# A minibinder against an LprI family lysozyme inhibitor

The starting design is a helical minibinder of 76 residues that rests its first and third helices against the target, a lysozyme inhibitor LprI family protein from Methylophaga.

Target sequence: MRKTVLVMMGMGLISSIAHAESETHPCQSASDEKSMYDCLQQELKQAETKLSDVYDRLETRYKEDASELMDNPSQADYLAKAQDAWHQYRQTSCDFETYESRTGTGFGSIYTACLLEKTQQRTNYLQWFVDNP

Starting design: MNLQRTPEGIALIEFLLREAREQAAARPDPDARRRALDALDRLEAVLLDPASDDDSRRRAHRGLYRFLAGRDDEED

Co-folded model of the target and the binder:
């Protein structure tokens, strides 16, 4: 009978994390196309700011490394090239992925959500390098 | 099509399903209306199930996008 208590303590941690996520779904209150689009655009701007912050932290680190190592091209140079290619990838990939929705209801929101998801994925990818020098 | 499991993606999916059901319910032909609502039920079952696999979710997203673009009859 008391073994259930140990399982519940482990589930308590999971419940706390899940509880916070289930109560904070962005854009859940949007009830029409304009409000959904505007909410997703705001989330995209926030995600782009976060990406810019993570990129700038890596760029600064790799430029400092390049100055010390006297590398040319440096890892900062390759990061810049990768970011430029990623910007082009985001746009062209979302053009491709949302093609069949382009004439339908909600296209602006669908396209914005595509940009948002790719921006979040890129941020998570670069964040790993920030966290693992 | 990577709008699978993020909070924003879930909110958008729920919104688009409501829009699609309104469009389906407005169809004057009873058989077309019933087929559309049945198709949307199948898409919803995948899209809102956290246990659905990525491939099934991508197919369901594509189906929902096609429905909203007026191309749901191409899959029937």
């Amino acid at each position: 009978m008391r073994k259930t208590v140990l399982v519940m303590m482990g589930m308590g941690l999971i419940s706390s994390i899940a509880h916070a996520e289930s109560e904070t779904h962005p854009c859940q209150s949007a009830s029409d196309e304009k409000s959904m689009y505007d909410c997703l655009q705001q989330e995209l701007k926030q995600a782009e700011t976060k990406l810019s912050d993570v990129y700038d932290r890596l760029e600064t680190r790799y430029k400092e490394d390049a100055s010390e190592l006297m590398d040319n091209p440096s890892q900062a140079d390759y990061l810049a090239k990768a970011q430029d290619a990623w910007h082009q990838y985001r746009q062209t990939s979302c053009d491709f992925e949302t093609y069949e929705s382009r004439t339908g209801t909600g296209f602006g929101s669908i396209y914005t959500a595509c940009l948002l998801e790719k921006t979040q994925q890129r941020t998570n990818y670069l964040q790993w390098f920030v966290d693992n020098p | 099509m990577n709008l699978q499991r993020t909070p924003e993606g879930i909110a958008l999916i729920e919104f688009l399903l409501r829009e699609a059901r309104e469009q389906a319910a407005a169809r004057p032909d009873p058989d077309a209306r019933r087929r559309a609502l049945d198709a949307l039920d199948r898409l919803e079952a995948v899209l809102l199930d956290p246990a659905s696999d990525d491939d099934s979710r991508r197919r369901a997203h594509r189906g929902l996008y096609r429905f909203l673009a007026g191309r749901d009859d191409e899959e029937d």

Along the binder's first helix, Leu12 lies against target Met36, Leu40, Ser109 and Ile110, while binder Gln23 hydrogen-bonds to target Thr105. From the third helix, binder Arg66 forms a salt bridge with target Glu100. All structures and binding effects here are computed estimates that only experiments could confirm.

Each trial makes its replacements in the running best binder, which is initially the starting design.

## The first helix and its neighbours

Problem 1. Would changing Ala11 to Gly and Glu19 to Lys strengthen the binder's grip?

Solution. No, the predicted grip is far weaker. In the first helix, binder Ala11 rests on target Cys27 and Gln28, and binder Glu19 grazes target Thr105. The variant has no reliable placement, so its contacts cannot explain the loss. Glycine may remove packing and loosen the helix, but the charge reversal could also matter.

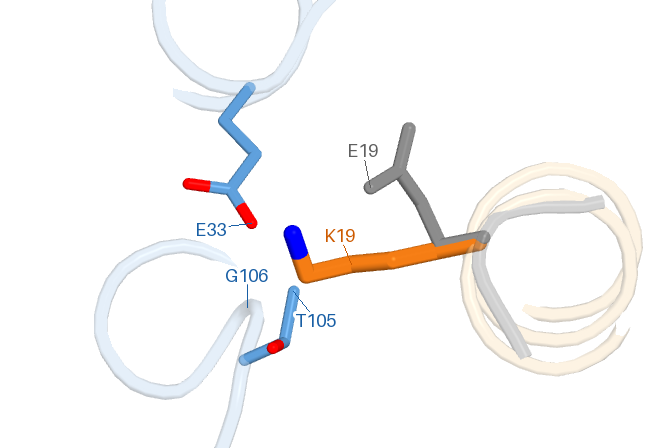
Binder Glu19 to Lys is overlaid on the earlier pose near target Glu33, Thr105 and Gly106, with the old side chain gray, the new one orange and target residues blue. Each close-up shows one of several predicted models, with close polar atoms joined by dashes; the description keeps to bonds found in a majority of the models.

Problem 2. Is Gln4 to Glu, together with Glu19 to Tyr, a favourable change for binding?

Solution. No, it is predicted to be strongly unfavourable. Binder Gln4, in the opening loop, only brushes target Glu117, and again the variant's position is uncertain. A new acid near that glutamate could be repelled. Both trials so far remove binder Glu19, which may matter more than its light contact suggests, though neither isolates it.

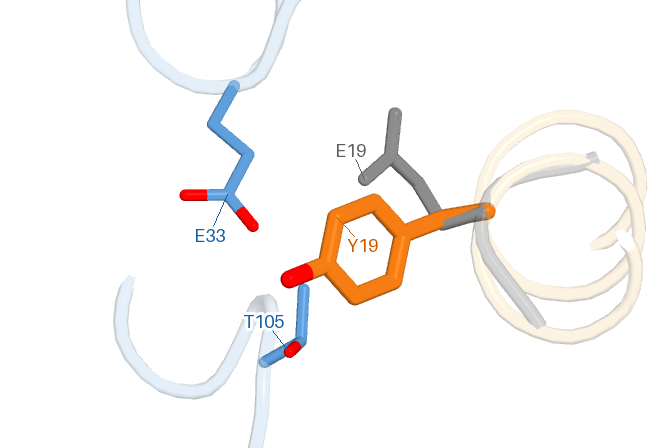
Binder Glu19 to Tyr is overlaid on the earlier pose beside target Glu33 and Thr105.

Problem 3. Does the variant with Leu3 to Met and Glu8 to Lys hold the target more tightly?

Solution. Seemingly not; its modelled grip loosens. Binder Leu3 lightly touches target Glu117, while binder Glu8 lies on target Leu116, close to the like charge of target Glu43. Lysine might seem a natural cure for that repulsion, but no dependable arrangement emerges, leaving the loss unexplained.

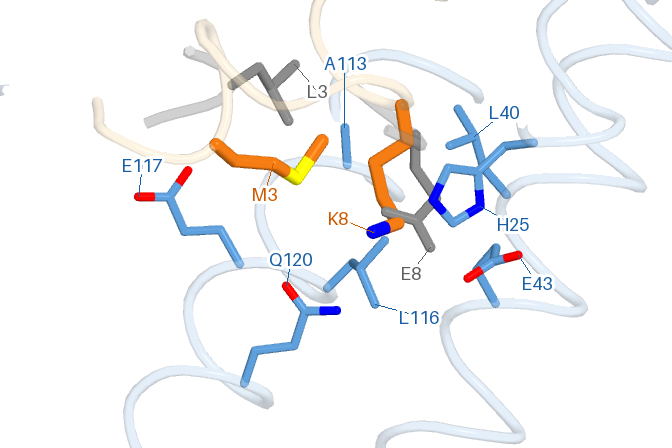
Binder Glu8 to Lys and Leu3 to Met appear with target His25, Glu43, Leu116 and Glu117.

Problem 4. With Glu8 to Val and Tyr65 to Val, is binding better, worse or the same as in the running best?

Solution. Far better, by prediction, and both replacements are carried forward. Binder Val8 rests against target His25 and Leu116 without bringing a negative charge to target Glu43. In the third helix, binder Tyr65 lies on target Ser101 and Ile110, whereas Val65 meets target Glu100 and Ser101.

The binder also shifts, settling its Leu3 onto target Leu116 and Glu117 and pairing its Arg71 with target Glu100 in a salt bridge. Relief of repulsion plausibly contributes, but the effects of the two valines cannot be separated.

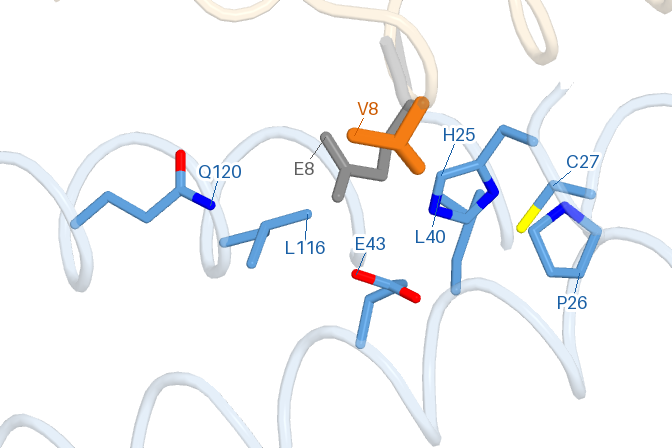
Binder Glu8 to Val is shown among target His25, Leu40, Glu43 and Leu116.

## Polar contacts and the opening loop

Problem 5. Would Arg18 to Leu and Gln23 to Val strengthen the grip?

Solution. No, they weaken the computed grip. In the first helix, binder Arg18 hydrogen-bonds to the backbone of target Ala30, and binder Gln23 to target Thr105. Hydrocarbon side chains cannot make these bonds, and neither newcomer finds a lasting contact. Binder Glu19 also ends up near target Glu33, where repulsion may add to the cost.

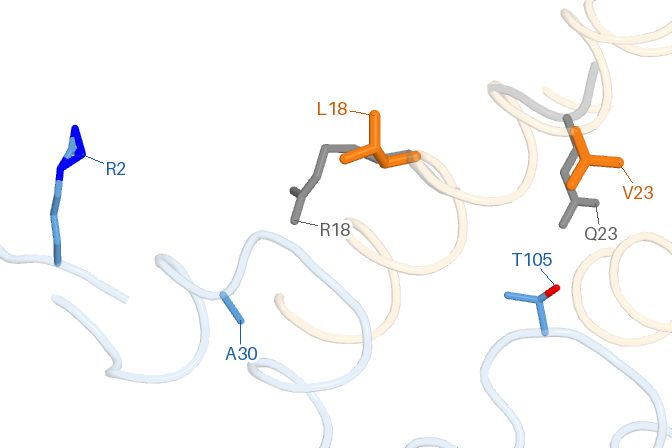
Binder Arg18 to Leu and Gln23 to Val appear with target Arg2, Ala30 and Thr105.

Problem 6. Could Met1 to Gln with Leu3 to Ala be a favourable change?

Solution. No, predicted binding suffers greatly. Binder Leu3 lies across target Ala113, Leu116 and Glu117, with a backbone hydrogen bond to the last; alanine keeps only the packing against that glutamate. The backbone of binder Met1 bonds to target Gln121, whereas Gln1 merely skims target Glu117 and Gln121. The loop seems to act as an anchor that this pair loosens.

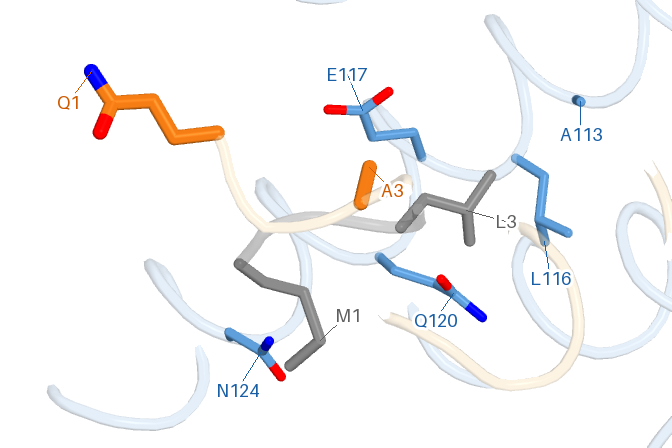
Binder Leu3 to Ala and Met1 to Gln are shown beside target Ala113, Leu116 and Glu117.

## The third helix and the central patch

Problem 7. Does the variant with Arg18 to Asp and Ala69 to Val hold on more tightly?

Solution. Apparently not; its predicted hold is looser. Binder Asp18 loses the bond that arginine makes to target Ala30. In the third helix, binder Ala69 grazes target Glu100, Thr103 and Gly104, while valine sits against target Ser101 and Gly104. Any benefit from that packing seems too small to compensate.

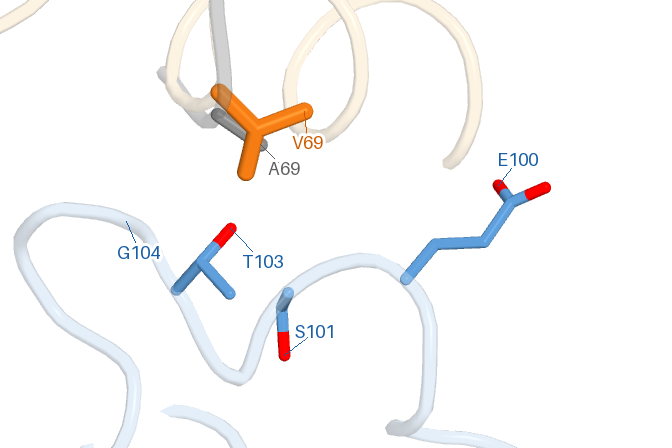
Binder Ala69 to Val is shown with target Glu100, Ser101, Thr103 and Gly104.

Problem 8. Do Val8 to Thr and Ala69 to Gly leave binding better, worse or the same?

Solution. Worse, as modelled. Binder Thr8 touches and hydrogen-bonds to target Glu43, but gives up valine's packing on target His25 and Leu116. Binder Gly69 only brushes target Thr103 and Gly104, and binder Leu12 parts from target Ser109. The new bond may not repay the lost packing, and glycine may also destabilise the third helix.

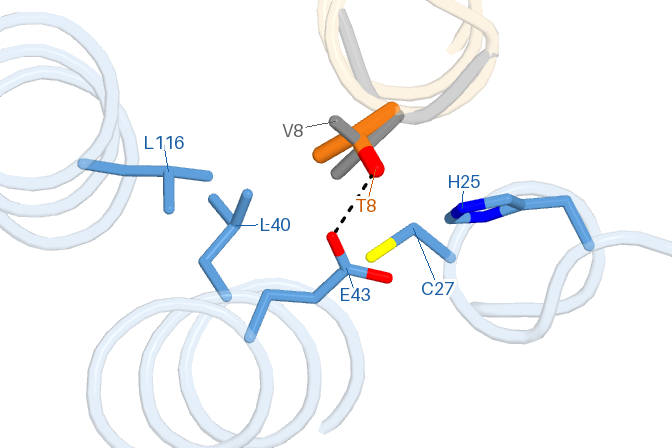
Binder Val8 to Thr appears among target His25, Glu43 and Leu116.

Problem 9. Would Leu68 to Val and Ala69 to Tyr give a stronger grip?

Solution. No, the expected grip is much weaker. Binder Leu68 lightly touches target Gly104 and Thr105, while the shorter valine has no steady partner. Binder Tyr69 hydrogen-bonds to target Glu33 and lies on target Gly106 and Ile110. Meanwhile, binder Leu12 loses target Leu40 and Ser109, and binder Glu19 loses its packing on target Thr105. The bulky ring may win its contacts by unseating the first helix.

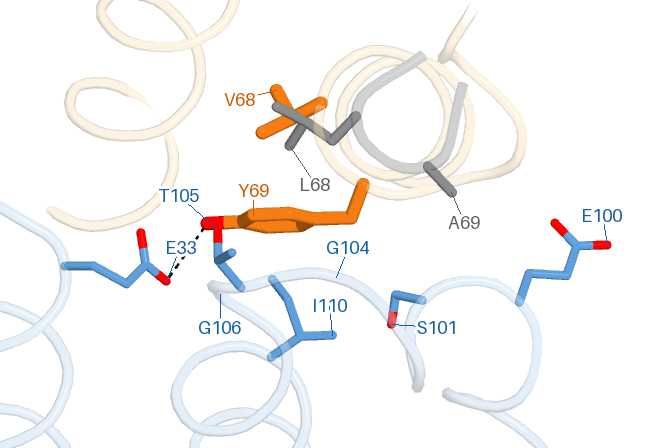
Binder Ala69 to Tyr and Leu68 to Val appear with target Glu33, Gly104, Thr105, Gly106 and Ile110.

Problem 10. Is Leu12 to Arg with Leu68 to Ile favourable for binding?

Solution. No, the prediction is strongly unfavourable. Binder Leu12 nestles against target Met36, Leu40 and Ser109, whereas binder Leu68 makes only glancing contact. The variant cannot be placed with confidence. Forcing a long, charged side chain into a largely nonpolar patch is the likelier cause, though isoleucine may contribute.

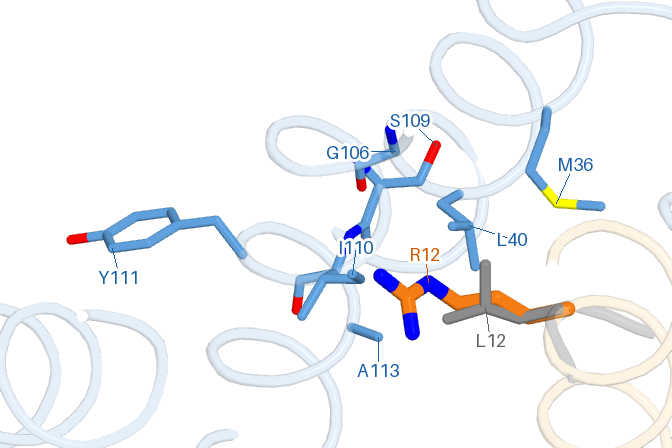
Binder Leu12 to Arg is overlaid on the earlier pose among target Met36, Leu40, Ser109 and Ile110.

Problem 11. Does the variant with Val8 to Ile and Arg66 to Ala hold the target more tightly?

Solution. Seemingly not; the computed grip slackens. Binder Ile8 keeps valine's contacts with target His25 and Leu116 and also reaches target Glu43. Binder Ala66, however, scarcely reaches target Glu100, which loses its salt bridges to binder positions 66 and 71. That lost charge pairing is the more plausible explanation.

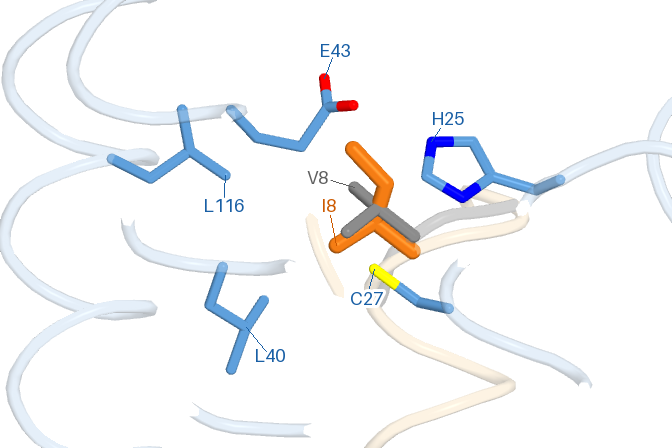
Binder Val8 to Ile is shown with target His25, Glu43 and Leu116.

## Across the binding face

Problem 12. Is the variant with Leu3 to Arg and Ala11 to Val better, worse or the same as the running best?

Solution. Far worse in predicted binding. Binder Arg3 keeps the backbone bond to target Glu117 and gains salt bridges with target Glu97 and Glu117. It also trades target Leu116 for Cys114 and approaches the positive target Lys118. Binder Val11 retains alanine's partners, target Cys27 and Gln28.

Elsewhere, binder Val8 gains target Pro26, and binder Arg18 loses its bond to target Ala30. Repulsion, lost nonpolar packing or valine's poorer fit in a helix could each outweigh the new bridges.

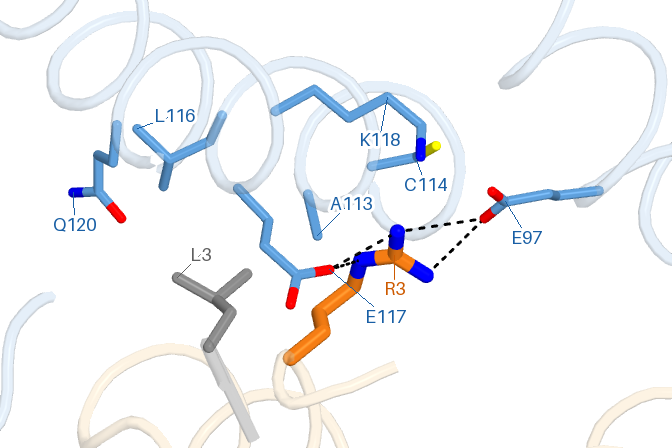
Binder Leu3 to Arg appears with target Glu97, Leu116, Glu117 and Lys118.

Problem 13. Would Phe15 to His and His61 to Trp strengthen the grip?

Solution. Yes, they strengthen predicted binding, and both join the running best. In the first helix, binder His15 keeps phenylalanine's packing on target Asp32, Glu33 and Met36 and adds a hydrogen bond to that Glu33. In the third, binder His61 has no lasting partner, but the larger tryptophan reaches nonpolar target Ile110.

These gains seem to outweigh what the binder gives up: its Val8 leaves target Leu116, its Leu12 leaves target Ser109, and its Arg71 no longer bridges to target Glu100.

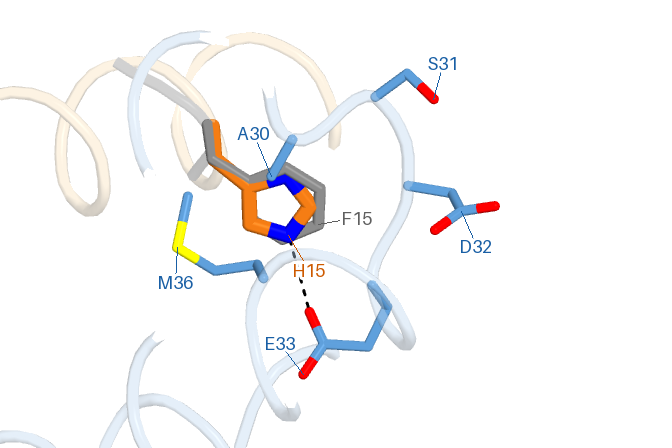
Binder Phe15 to His is shown beside target Asp32, Glu33 and Met36.

Problem 14. Is His15 to Phe, combined with Arg58 to Gln, a favourable change?

Solution. It is predicted to be neutral, and the running best stays. Binder Phe15 covers the same patch without bonding to target Glu33, and neither side chain at binder position 58 steadily touches the target. Binder Arg71 regains its bridge to target Glu100, while binder Met1 loses its bond to target Gln121. Either ring seems acceptable, hinting that binder Trp61 matters more in the preceding gain, though no trial isolates it.

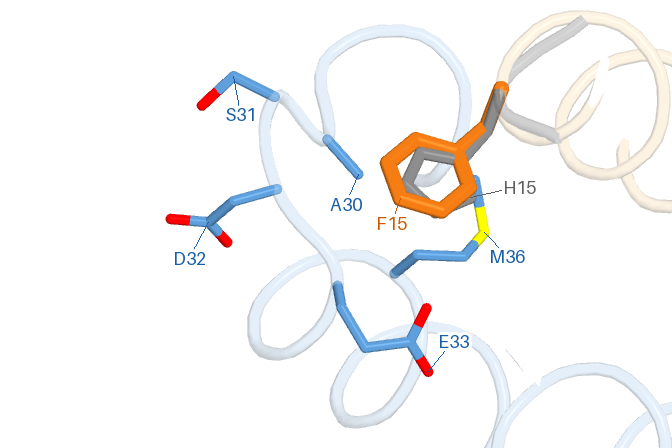
Binder His15 to Phe appears with target Asp32, Glu33 and Met36.

Problem 15. Does the variant with His15 to Phe and Gln23 to Arg hold on more tightly?

Solution. It seems not; the modelled hold weakens. Binder Phe15 again keeps the packing without the bond. Binder Arg23 only grazes target Thr105, where glutamine hydrogen-bonds, and binder Arg62 loses a salt bridge with target Glu100. Since phenylalanine appears tolerated in the previous trial, suspicion falls on replacing the glutamine.

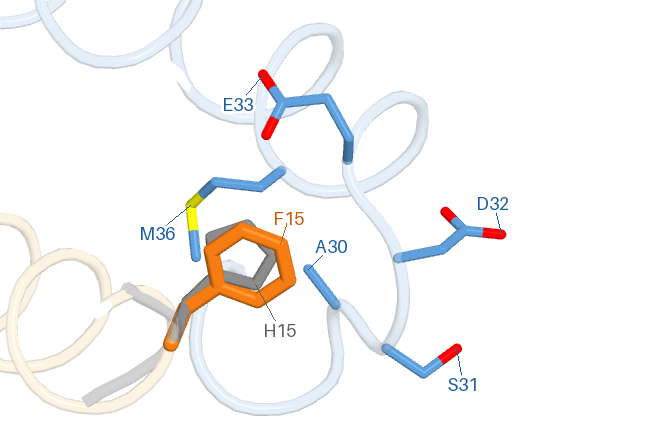
Binder His15 to Phe is shown near target Ala30, Asp32, Glu33 and Met36.

Problem 16. With Leu12 to Asp and Leu16 to Ala, is binding better, worse or the same?

Solution. Far worse, by prediction. In the first helix, binder Leu12 covers target Met36 and Leu40, and binder Leu16 covers target Ile110. No trustworthy placement emerges for the variant. Adding a charge while shrinking its neighbour probably dismantles the nonpolar centre of the interface.

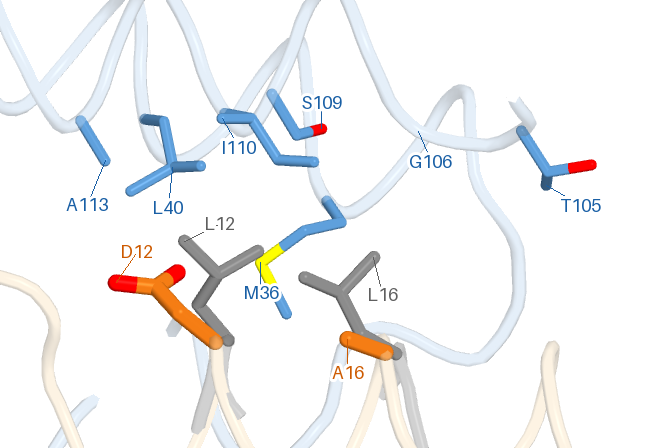
Binder Leu12 to Asp and Leu16 to Ala are overlaid on the earlier pose near target Met36, Leu40 and Ile110.

## The whole interface

The overall best design comes from trial 13 and carries Glu8 to Val, Phe15 to His, His61 to Trp and Tyr65 to Val. It is predicted to bind far better than the start, with a confidently modelled interface.

Final design: MNLQRTPVGIALIEHLLREAREQAAARPDPDARRRALDALDRLEAVLLDPASDDDSRRRAWRGLVRFLAGRDDEED

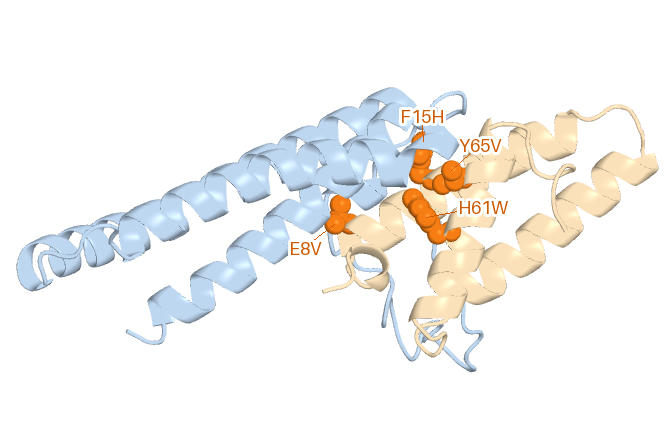
The final complex shows the target in pale blue and the binder in pale orange, with side chains that differ from the start as orange spheres.

Because replacements come in pairs, preferences at single positions remain inferences. The predictions favour a nonpolar centre, with binder Leu12 and Leu16 on target Met36, Leu40 and Ile110, and binder Leu3 anchoring the loop on target Ala113, Leu116 and Glu117. They favour valine at binder position 8 beside target His25 and Glu43, alanine at binder position 11, and histidine or phenylalanine at binder position 15. On the third helix, they favour binder Trp61 against target Ile110 and binder Val65 against target Glu100 and Ser101.

Around that packing, the predictions favour keeping binder Glu19 and Gln23 at target Thr105, binder Arg62 and Arg66 paired with target Glu100, and arginine at binder position 18. They disfavour charge at binder positions 3, 8 and 12, glycine in the contacting helices, and new contacts, such as those of tyrosine at binder position 69, that come at the expense of the central packing.